Student: How does a nanobody grip a largely helical surface where greasy side chains sit among charged and polar ones? The target is the uncharacterized acetyltransferase L280 from Acanthamoeba polyphaga mimivirus.

Target sequence: MTNITVLEQLMQSFLSEYTFSNRDYFQIKSEPPKFDPDIILSKTFQNKYGICMDLNYAFSHVLKKHGFNCYLVKAFEKKSDGQFYDIYHLTIIVIINGCKYLADVGFGKYFSKPVILKNGVTVDKIRVEVPNMKNNENIYNILSHNKFIVQIKDSPLLSISDINDNYQNFFKAGPYDLPLCRKPYDRIYDQKVGDYIIPQKVEK

Starting nanobody: QLQLVESGGGLVQAGGSMRLSCAASGSIEKYSMGWHRQAPGKQRELVAAILLERTNYDDSVKGRFTISRDNTKNTVYLQMNSLKVEDTAVYYCARSRILDIYYDYWGQGTQVTVSS

In silico complex, binder last:
Amino acid sequence: MTNITVLEQLMQSFLSEYTFSNRDYFQIKSEPPKFDPDIILSKTFQNKYGICMDLNYAFSHVLKKHGFNCYLVKAFEKKSDGQFYDIYHLTIIVIINGCKYLADVGFGKYFSKPVILKNGVTVDKIRVEVPNMKNNENIYNILSHNKFIVQIKDSPLLSISDINDNYQNFFKAGPYDLPLCRKPYDRIYDQKVGDYIIPQKVEK
Amino acid sequence: QLQLVESGGGLVQAGGSMRLSCAASGSIEKYSMGWHRQAPGKQRELVAAILLERTNYDDSVKGRFTISRDNTKNTVYLQMNSLKVEDTAVYYCARSRILDIYYDYWGQGTQVTVSS
Repeated sequence: MTNITVLEQLMQSFLSEYTFSNRDYFQIKSEPPKFDPDIILSKTFQNKYGICMDLNYAFSHVLKKHGFNCYLVKAFEKKSDGQFYDIYHLTIIVIINGCKYLADVGFGKYFSKPVILKNGVTVDKIRVEVPNMKNNENIYNILSHNKFIVQIKDSPLLSISDINDNYQNFFKAGPYDLPLCRKPYDRIYDQKVGDYIIPQKVEK
Repeated sequence: QLQLVESGGGLVQAGGSMRLSCAASGSIEKYSMGWHRQAPGKQRELVAAILLERTNYDDSVKGRFTISRDNTKNTVYLQMNSLKVEDTAVYYCARSRILDIYYDYWGQGTQVTVSS
């Protein structure tokens, strides 16, 4: 069993156990929360839900415990006018045998497997394109069914202060700044369906 | 309650070999298993871990130690070759869920002493 196969199993296990949820955004009454690593890890592992920063930060620690070489990077969305804007998304790059893989368990859609970050390669329904731009070798466009999803900038976020700034900016954003600030959004990956579904409440 | 019992420790000359075993009272197949060691006056450190067929090692033991598992016997092994005096420690077997960052069950340890 290869290192990629183990990474895939960890991703699918995490996605099937943890729910993407922006519910905490709608429960904030005054101050944006701080990103305290110990508190975020404890809450995320206990409650089994969070936004991209909660889930991908927690999963990055699971990966590091298992000896994977990984780091967090930012991803950006594209507006209808073609300009990129910050959605405060953090995701994971994993290095295996000199190759870089996207291992995102915090987007709440699209991603269920490692995606090799190589121009023109498709994994499942996810295609990677490196923009034909001068000196932009660390930029990856991610598409699903030819629809643009995000642009990843391969520039590691190395400090907790940078993560905290990103975290607080998400909670400061309004419904006109980000789609995720408009209404509740909960998703969990269902292995039987092979896709993200809305979590069902279990009554009694 | 799951129990982990280490065996196979003892005294060995530098350059020698030793094999540790960790017998679990329950299934280990869907868990991460690890060997840790604690030398006198030092903190416990991960030596080797196995998840499914993936193994990872501390740099100080790479090429000398091999972790393996037999899921039918619920047993984890640590084959230690080319032993050095600095490998002297109490060796602990541990288990965790694959998504946990901490190990939730620990054995009582087995002493390994490497003499010069």

Tutor: It has to cover nonpolar surface while leaving polar groups either water or a bonding partner. All structures and outcomes here are computed, so experiments might show different effects on binding. Numbering runs sequentially along each chain, with no antibody scheme.

Student: In the binder's CDR2, T55 has no steady contact with the target. What does T55P do?

Tutor: It ranks better and becomes the current lead. Proline makes no steady contact either, and binder E53 loses its hydrogen bond and packing with target M1, so contacts don't explain the gain. Proline may restrict the backbone to a useful shape.

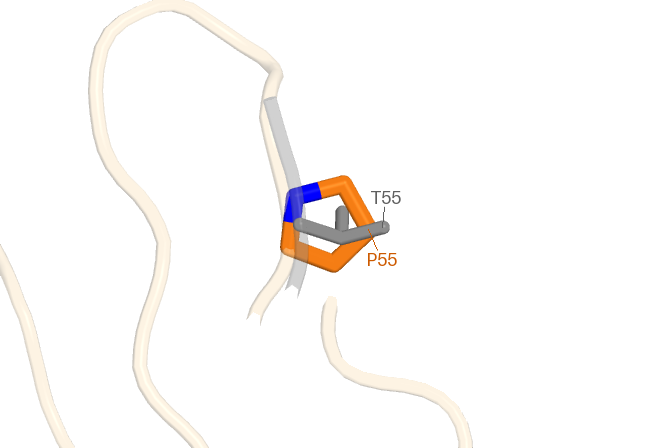
T55P, with the old side chain gray and the new one orange; target residues, blue in close-ups, are too distant to appear. Here and below, any dashes link polar atoms that lie close in one sampled model; the text goes by what most predictions agree on, which may be fewer bonds.

Student: Binder L51, also in CDR2, rests against target V6, L10 and H66. What about L51A?

Tutor: The substitution is predicted to be tolerated, with no real gain, so L51 stays. Alanine only grazes H66, but binder L52 shifts onto V6 and L10, which may compensate.

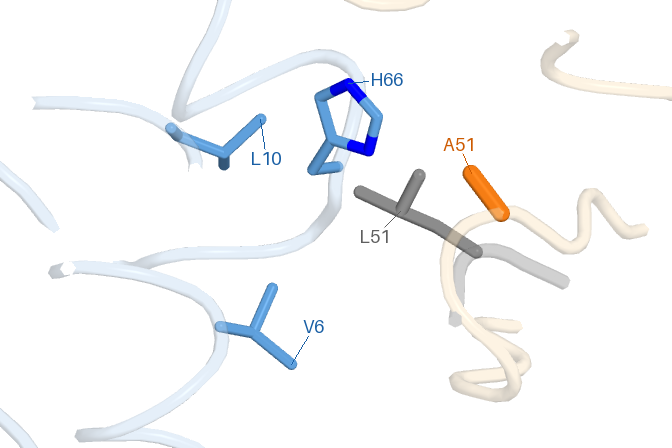
L51A beside target V6, L10 and H66.

Student: In CDR3, R97 forms a salt bridge with target E17 but lies near the like charge of K48. How does R97W fare?

Tutor: It ranks worse. Tryptophan lies against target E17, Y18 and K48 and keeps the backbone hydrogen bond to K65. Extra packing and relief from repulsion apparently fail to repay the lost salt bridge.

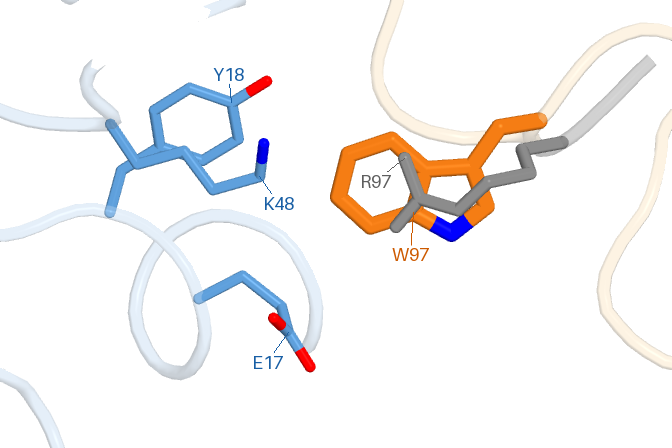
R97W with target E17, Y18 and K48.

Student: Further along CDR3, L99 sits against target S13, F14 and E17. What happens with L99I?

Tutor: The modelled interface deteriorates. Isoleucine keeps those partners and adds target Y18, so the contacts offer no clear cause. Branching next to the backbone may suit this loop less well.

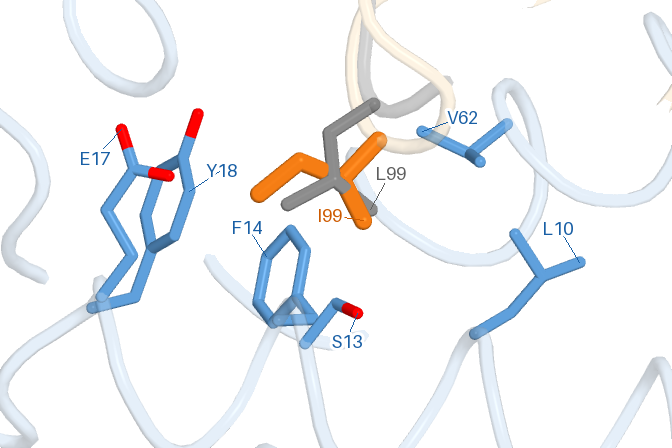
L99I among target L10, S13, F14, E17, Y18 and V62.

Student: S32 in CDR1 only brushes target H66. What does S32T bring?

Tutor: This variant ranks slightly better and becomes the current lead. Threonine nestles against H66 and hydrogen bonds to it, while binder I98 loses its backbone bond to that histidine. The added methyl may help seat the hydroxyl, and the exchange of bonds could explain why the gain is small.

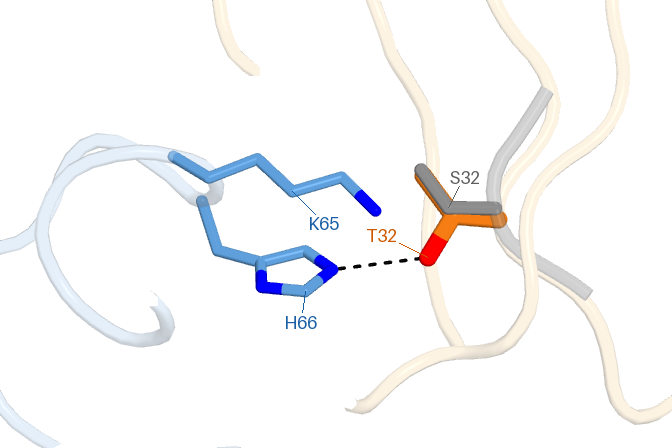
S32T near target K65 and H66.

Student: Back in CDR2, E53 now makes only glancing contact with target M1. And E53F?

Tutor: It is predicted to diminish binding. Phenylalanine finds no steady partner, and the hydrogen bond to target H66 passes from binder T32 back to I98. An uncovered ring is probably a poor replacement for a charge that water accommodates well.

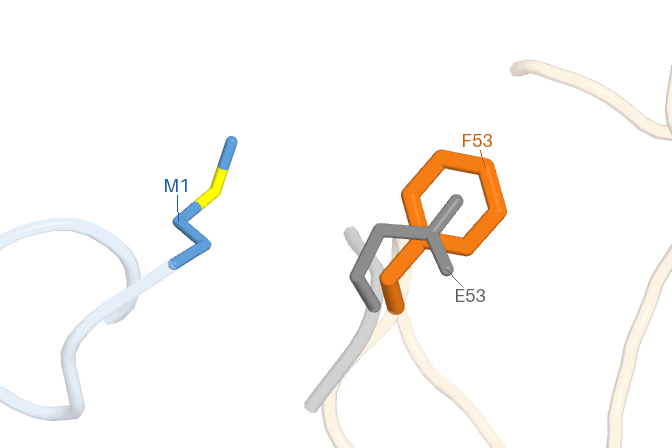
E53F with target M1.

Student: I101 in CDR3 lies against target F45, H61 and V62. How does I101L compare?

Tutor: The modelled interface improves slightly, and L101 joins P55 and T32 in the current lead. Leucine touches the same residues, so the difference may be a subtler fit of its shape to this largely nonpolar patch.

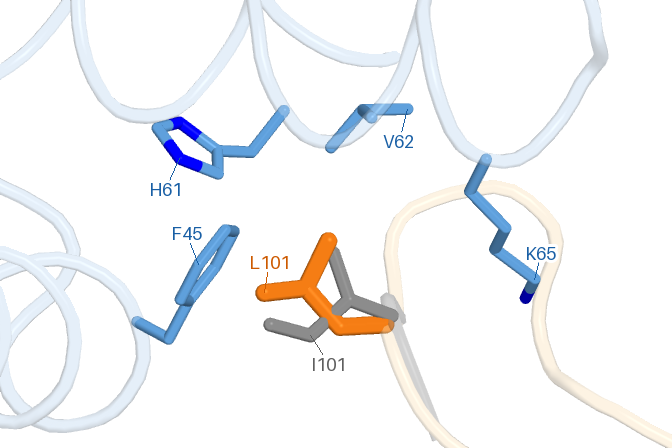
I101L beside target F45, H61, V62 and K65.

Student: With leucine on target F45, H61 and V62, what follows from L101S?

Tutor: That variant ranks far worse. Serine retains only F45. A small polar side chain probably leaves bare much of the surface that either leucine or isoleucine covers.

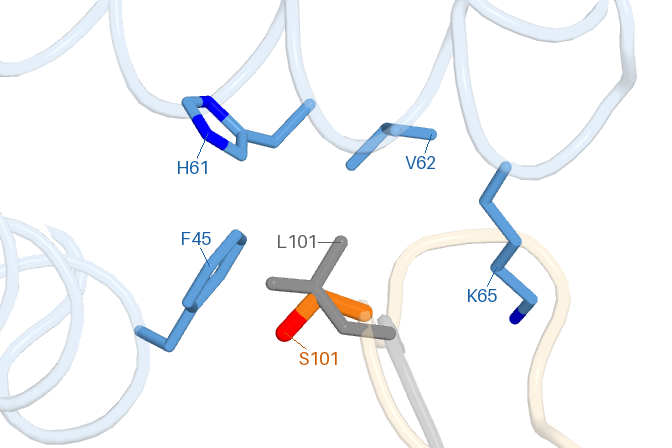
L101S beside target F45, H61, V62 and K65.

Student: R54 in CDR2 lies along target N3, V6 and F68, and hydrogen bonds to N3 and the backbone of H66. What about R54Q?

Tutor: It is predicted to be severely damaging. Glutamine still touches N3 and V6, but the hydrogen bonds and the F68 contact disappear. Although polar, it seems to lack the reach of arginine, which pairs a long nonpolar stem with a hydrogen-donating tip.

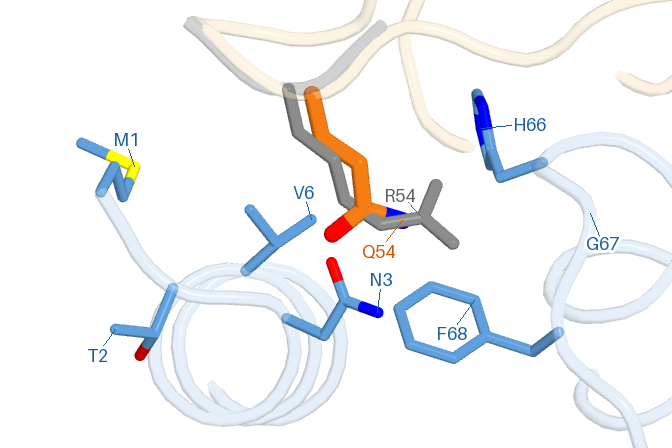
R54Q with nearby target residues, including N3, V6, H66 and F68.

Student: What if binder E53, which just skims target M1, takes the substitution E53I?

Tutor: The variant ranks worse than the current lead. Isoleucine does settle against M1, but hydrogen bonds from binder T32 to target H66 and from the R97 backbone to target K65 are lost. Together with phenylalanine, this suggests that glutamate's charge or polarity is worth more here than added grease.

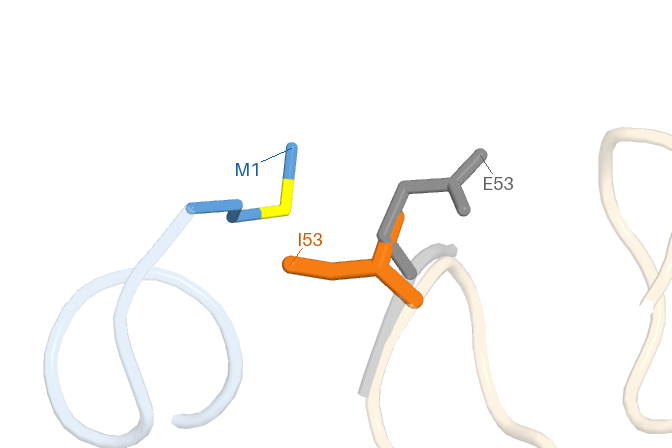
E53I with target M1.

Student: Its CDR2 neighbour L52 leans on target M1 and Q9. How does L52N turn out?

Tutor: The modelled interface deteriorates sharply. Asparagine hydrogen bonds to Q9, but binder L51 leaves target V6, L10 and H66 for Q9. The polar substitution may unsettle the loop's whole nonpolar face, whereas L51A leaves a leucine to cover V6 and L10.

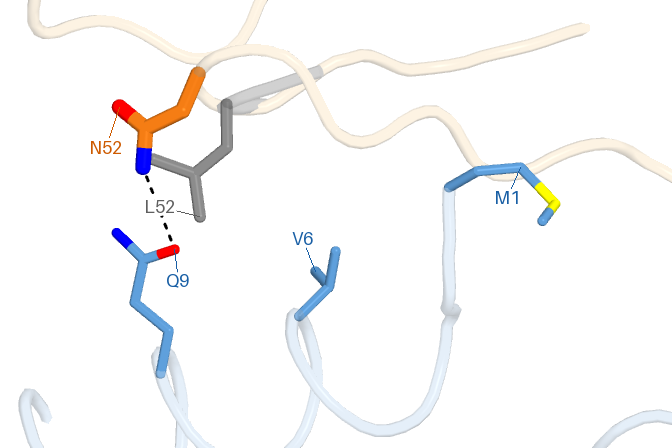
L52N near target M1, V6 and Q9.

Student: N56, in the same loop, is at the edge of contact with target K65, H66 and G67. What does N56L do?

Tutor: The ranking is essentially unchanged, so N56 stays. Leucine sits more firmly on H66 and G67, but target K65 loses its bond with the binder's R97 backbone and its contact with Y103. The gains and losses may cancel.

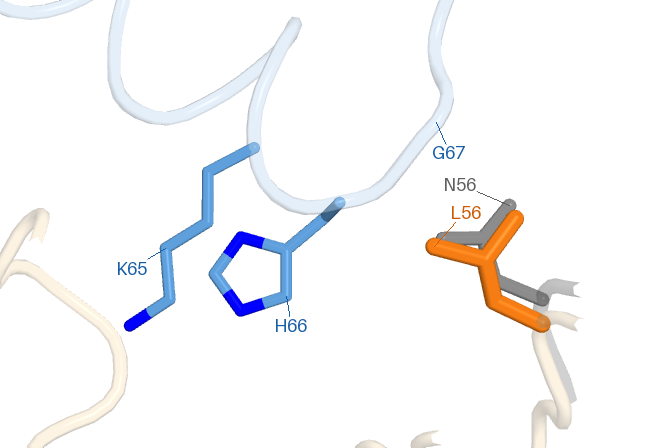
N56L beside target K65, H66 and G67.

Student: S96 in CDR3 hydrogen bonds to target K65. What is the effect of S96A?

Tutor: It is predicted to diminish binding. Alanine scarcely reaches K65, and binder R97 loses its salt bridge with target E17. The serine hydroxyl probably both holds the lysine and helps position the loop.

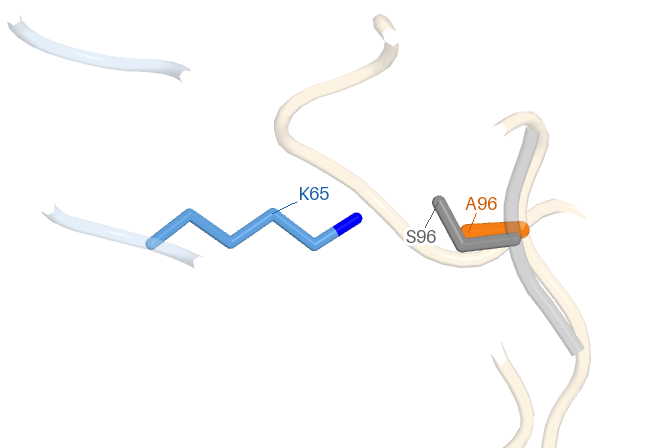
S96A with target K65.

Student: And S96Q, replacing that same partner of target K65 with a longer polar residue?

Tutor: It ranks far worse. Glutamine makes only faint contact with target K65 and H66, while binder R97 loses its backbone bond to K65 and L99 leaves target E17. Since alanine also does poorly, the position seems to need both small size and hydrogen bonding.

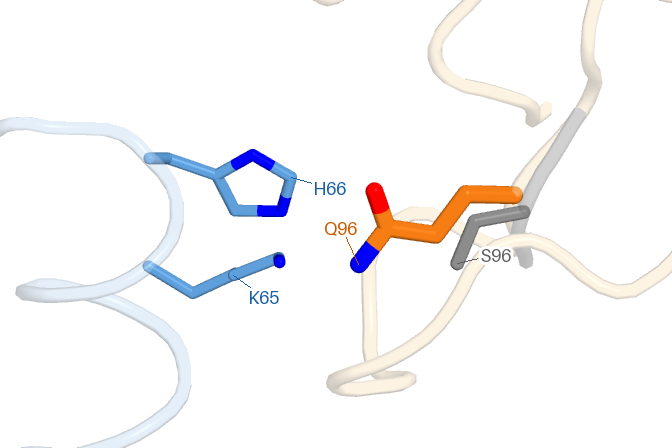
S96Q with target K65 and H66.

Student: Y103 in CDR3 rests against target K65. What about Y103E?

Tutor: It is predicted to be tolerated without improving on the current lead, which keeps Y103. Glutamate hardly meets K65 and forms no salt bridge, perhaps because water satisfies both charges. Binder T32 also cedes its bond with target H66 to I98 here, so that exchange alone is unlikely to explain other variants' poorer ranks.

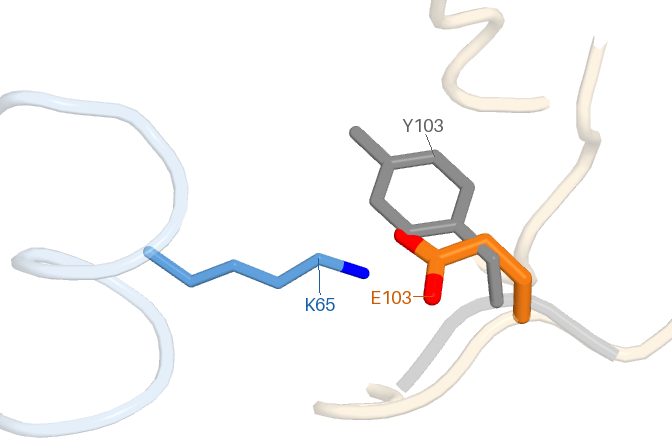
Y103E near target K65.

Student: Binder R54 bonds to target N3 and the H66 backbone while covering V6 and F68. How does R54L fare?

Tutor: The substitution is predicted to be damaging. Leucine keeps V6 and F68 but loses N3 and the hydrogen bonds. The drop is smaller than with glutamine, which suggests that covering F68 matters alongside arginine's polar contacts.

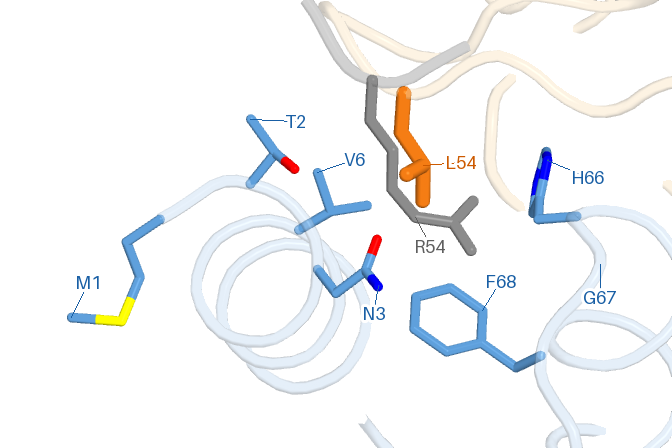
R54L with nearby target residues, including N3, V6, H66 and F68.

Student: Which design ranks highest overall?

Tutor: The one carrying T55P, S32T and I101L. It ranks far better than the start, and its interface is predicted with confidence.

Final nanobody: QLQLVESGGGLVQAGGSMRLSCAASGSIEKYTMGWHRQAPGKQRELVAAILLERPNYDDSVKGRFTISRDNTKNTVYLQMNSLKVEDTAVYYCARSRILDLYYDYWGQGTQVTVSS

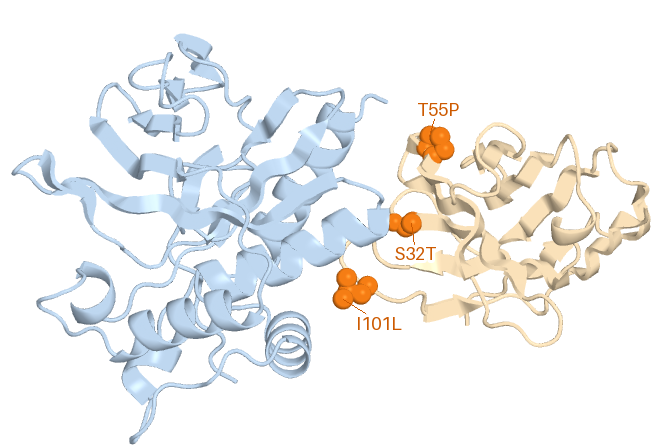
The whole complex, with the target pale blue, the binder pale orange, and the side chains from S32T, T55P and I101L as orange spheres.

Student: So what does this target want from a binder?

Tutor: The predictions favor well-shaped nonpolar side chains alongside precisely placed polar ones. In CDR3, that means leucine at 101 on target F45, H61 and V62, and leucine at 99 on target S13, F14 and E17. In CDR2, it means leucine at 52 by target M1 and Q9, with more latitude at 51.

Among polar contacts, they favor arginine at 54 spanning target N3, F68 and the H66 backbone, a small hydroxyl at 96 for target K65, and arginine at 97 for target E17. Threonine at 32 adds a little at target H66, and proline at 55 helps without steady contact. Binder positions 56 and 103 accept the substitutions tried.

The predictions argue against the polar replacements at 52 and 101, greasy ones at 53, swapping either arginine, and removing the hydroxyl or lengthening the side chain at 96. A new contact is best judged by what the rest of the binder gives up to make it.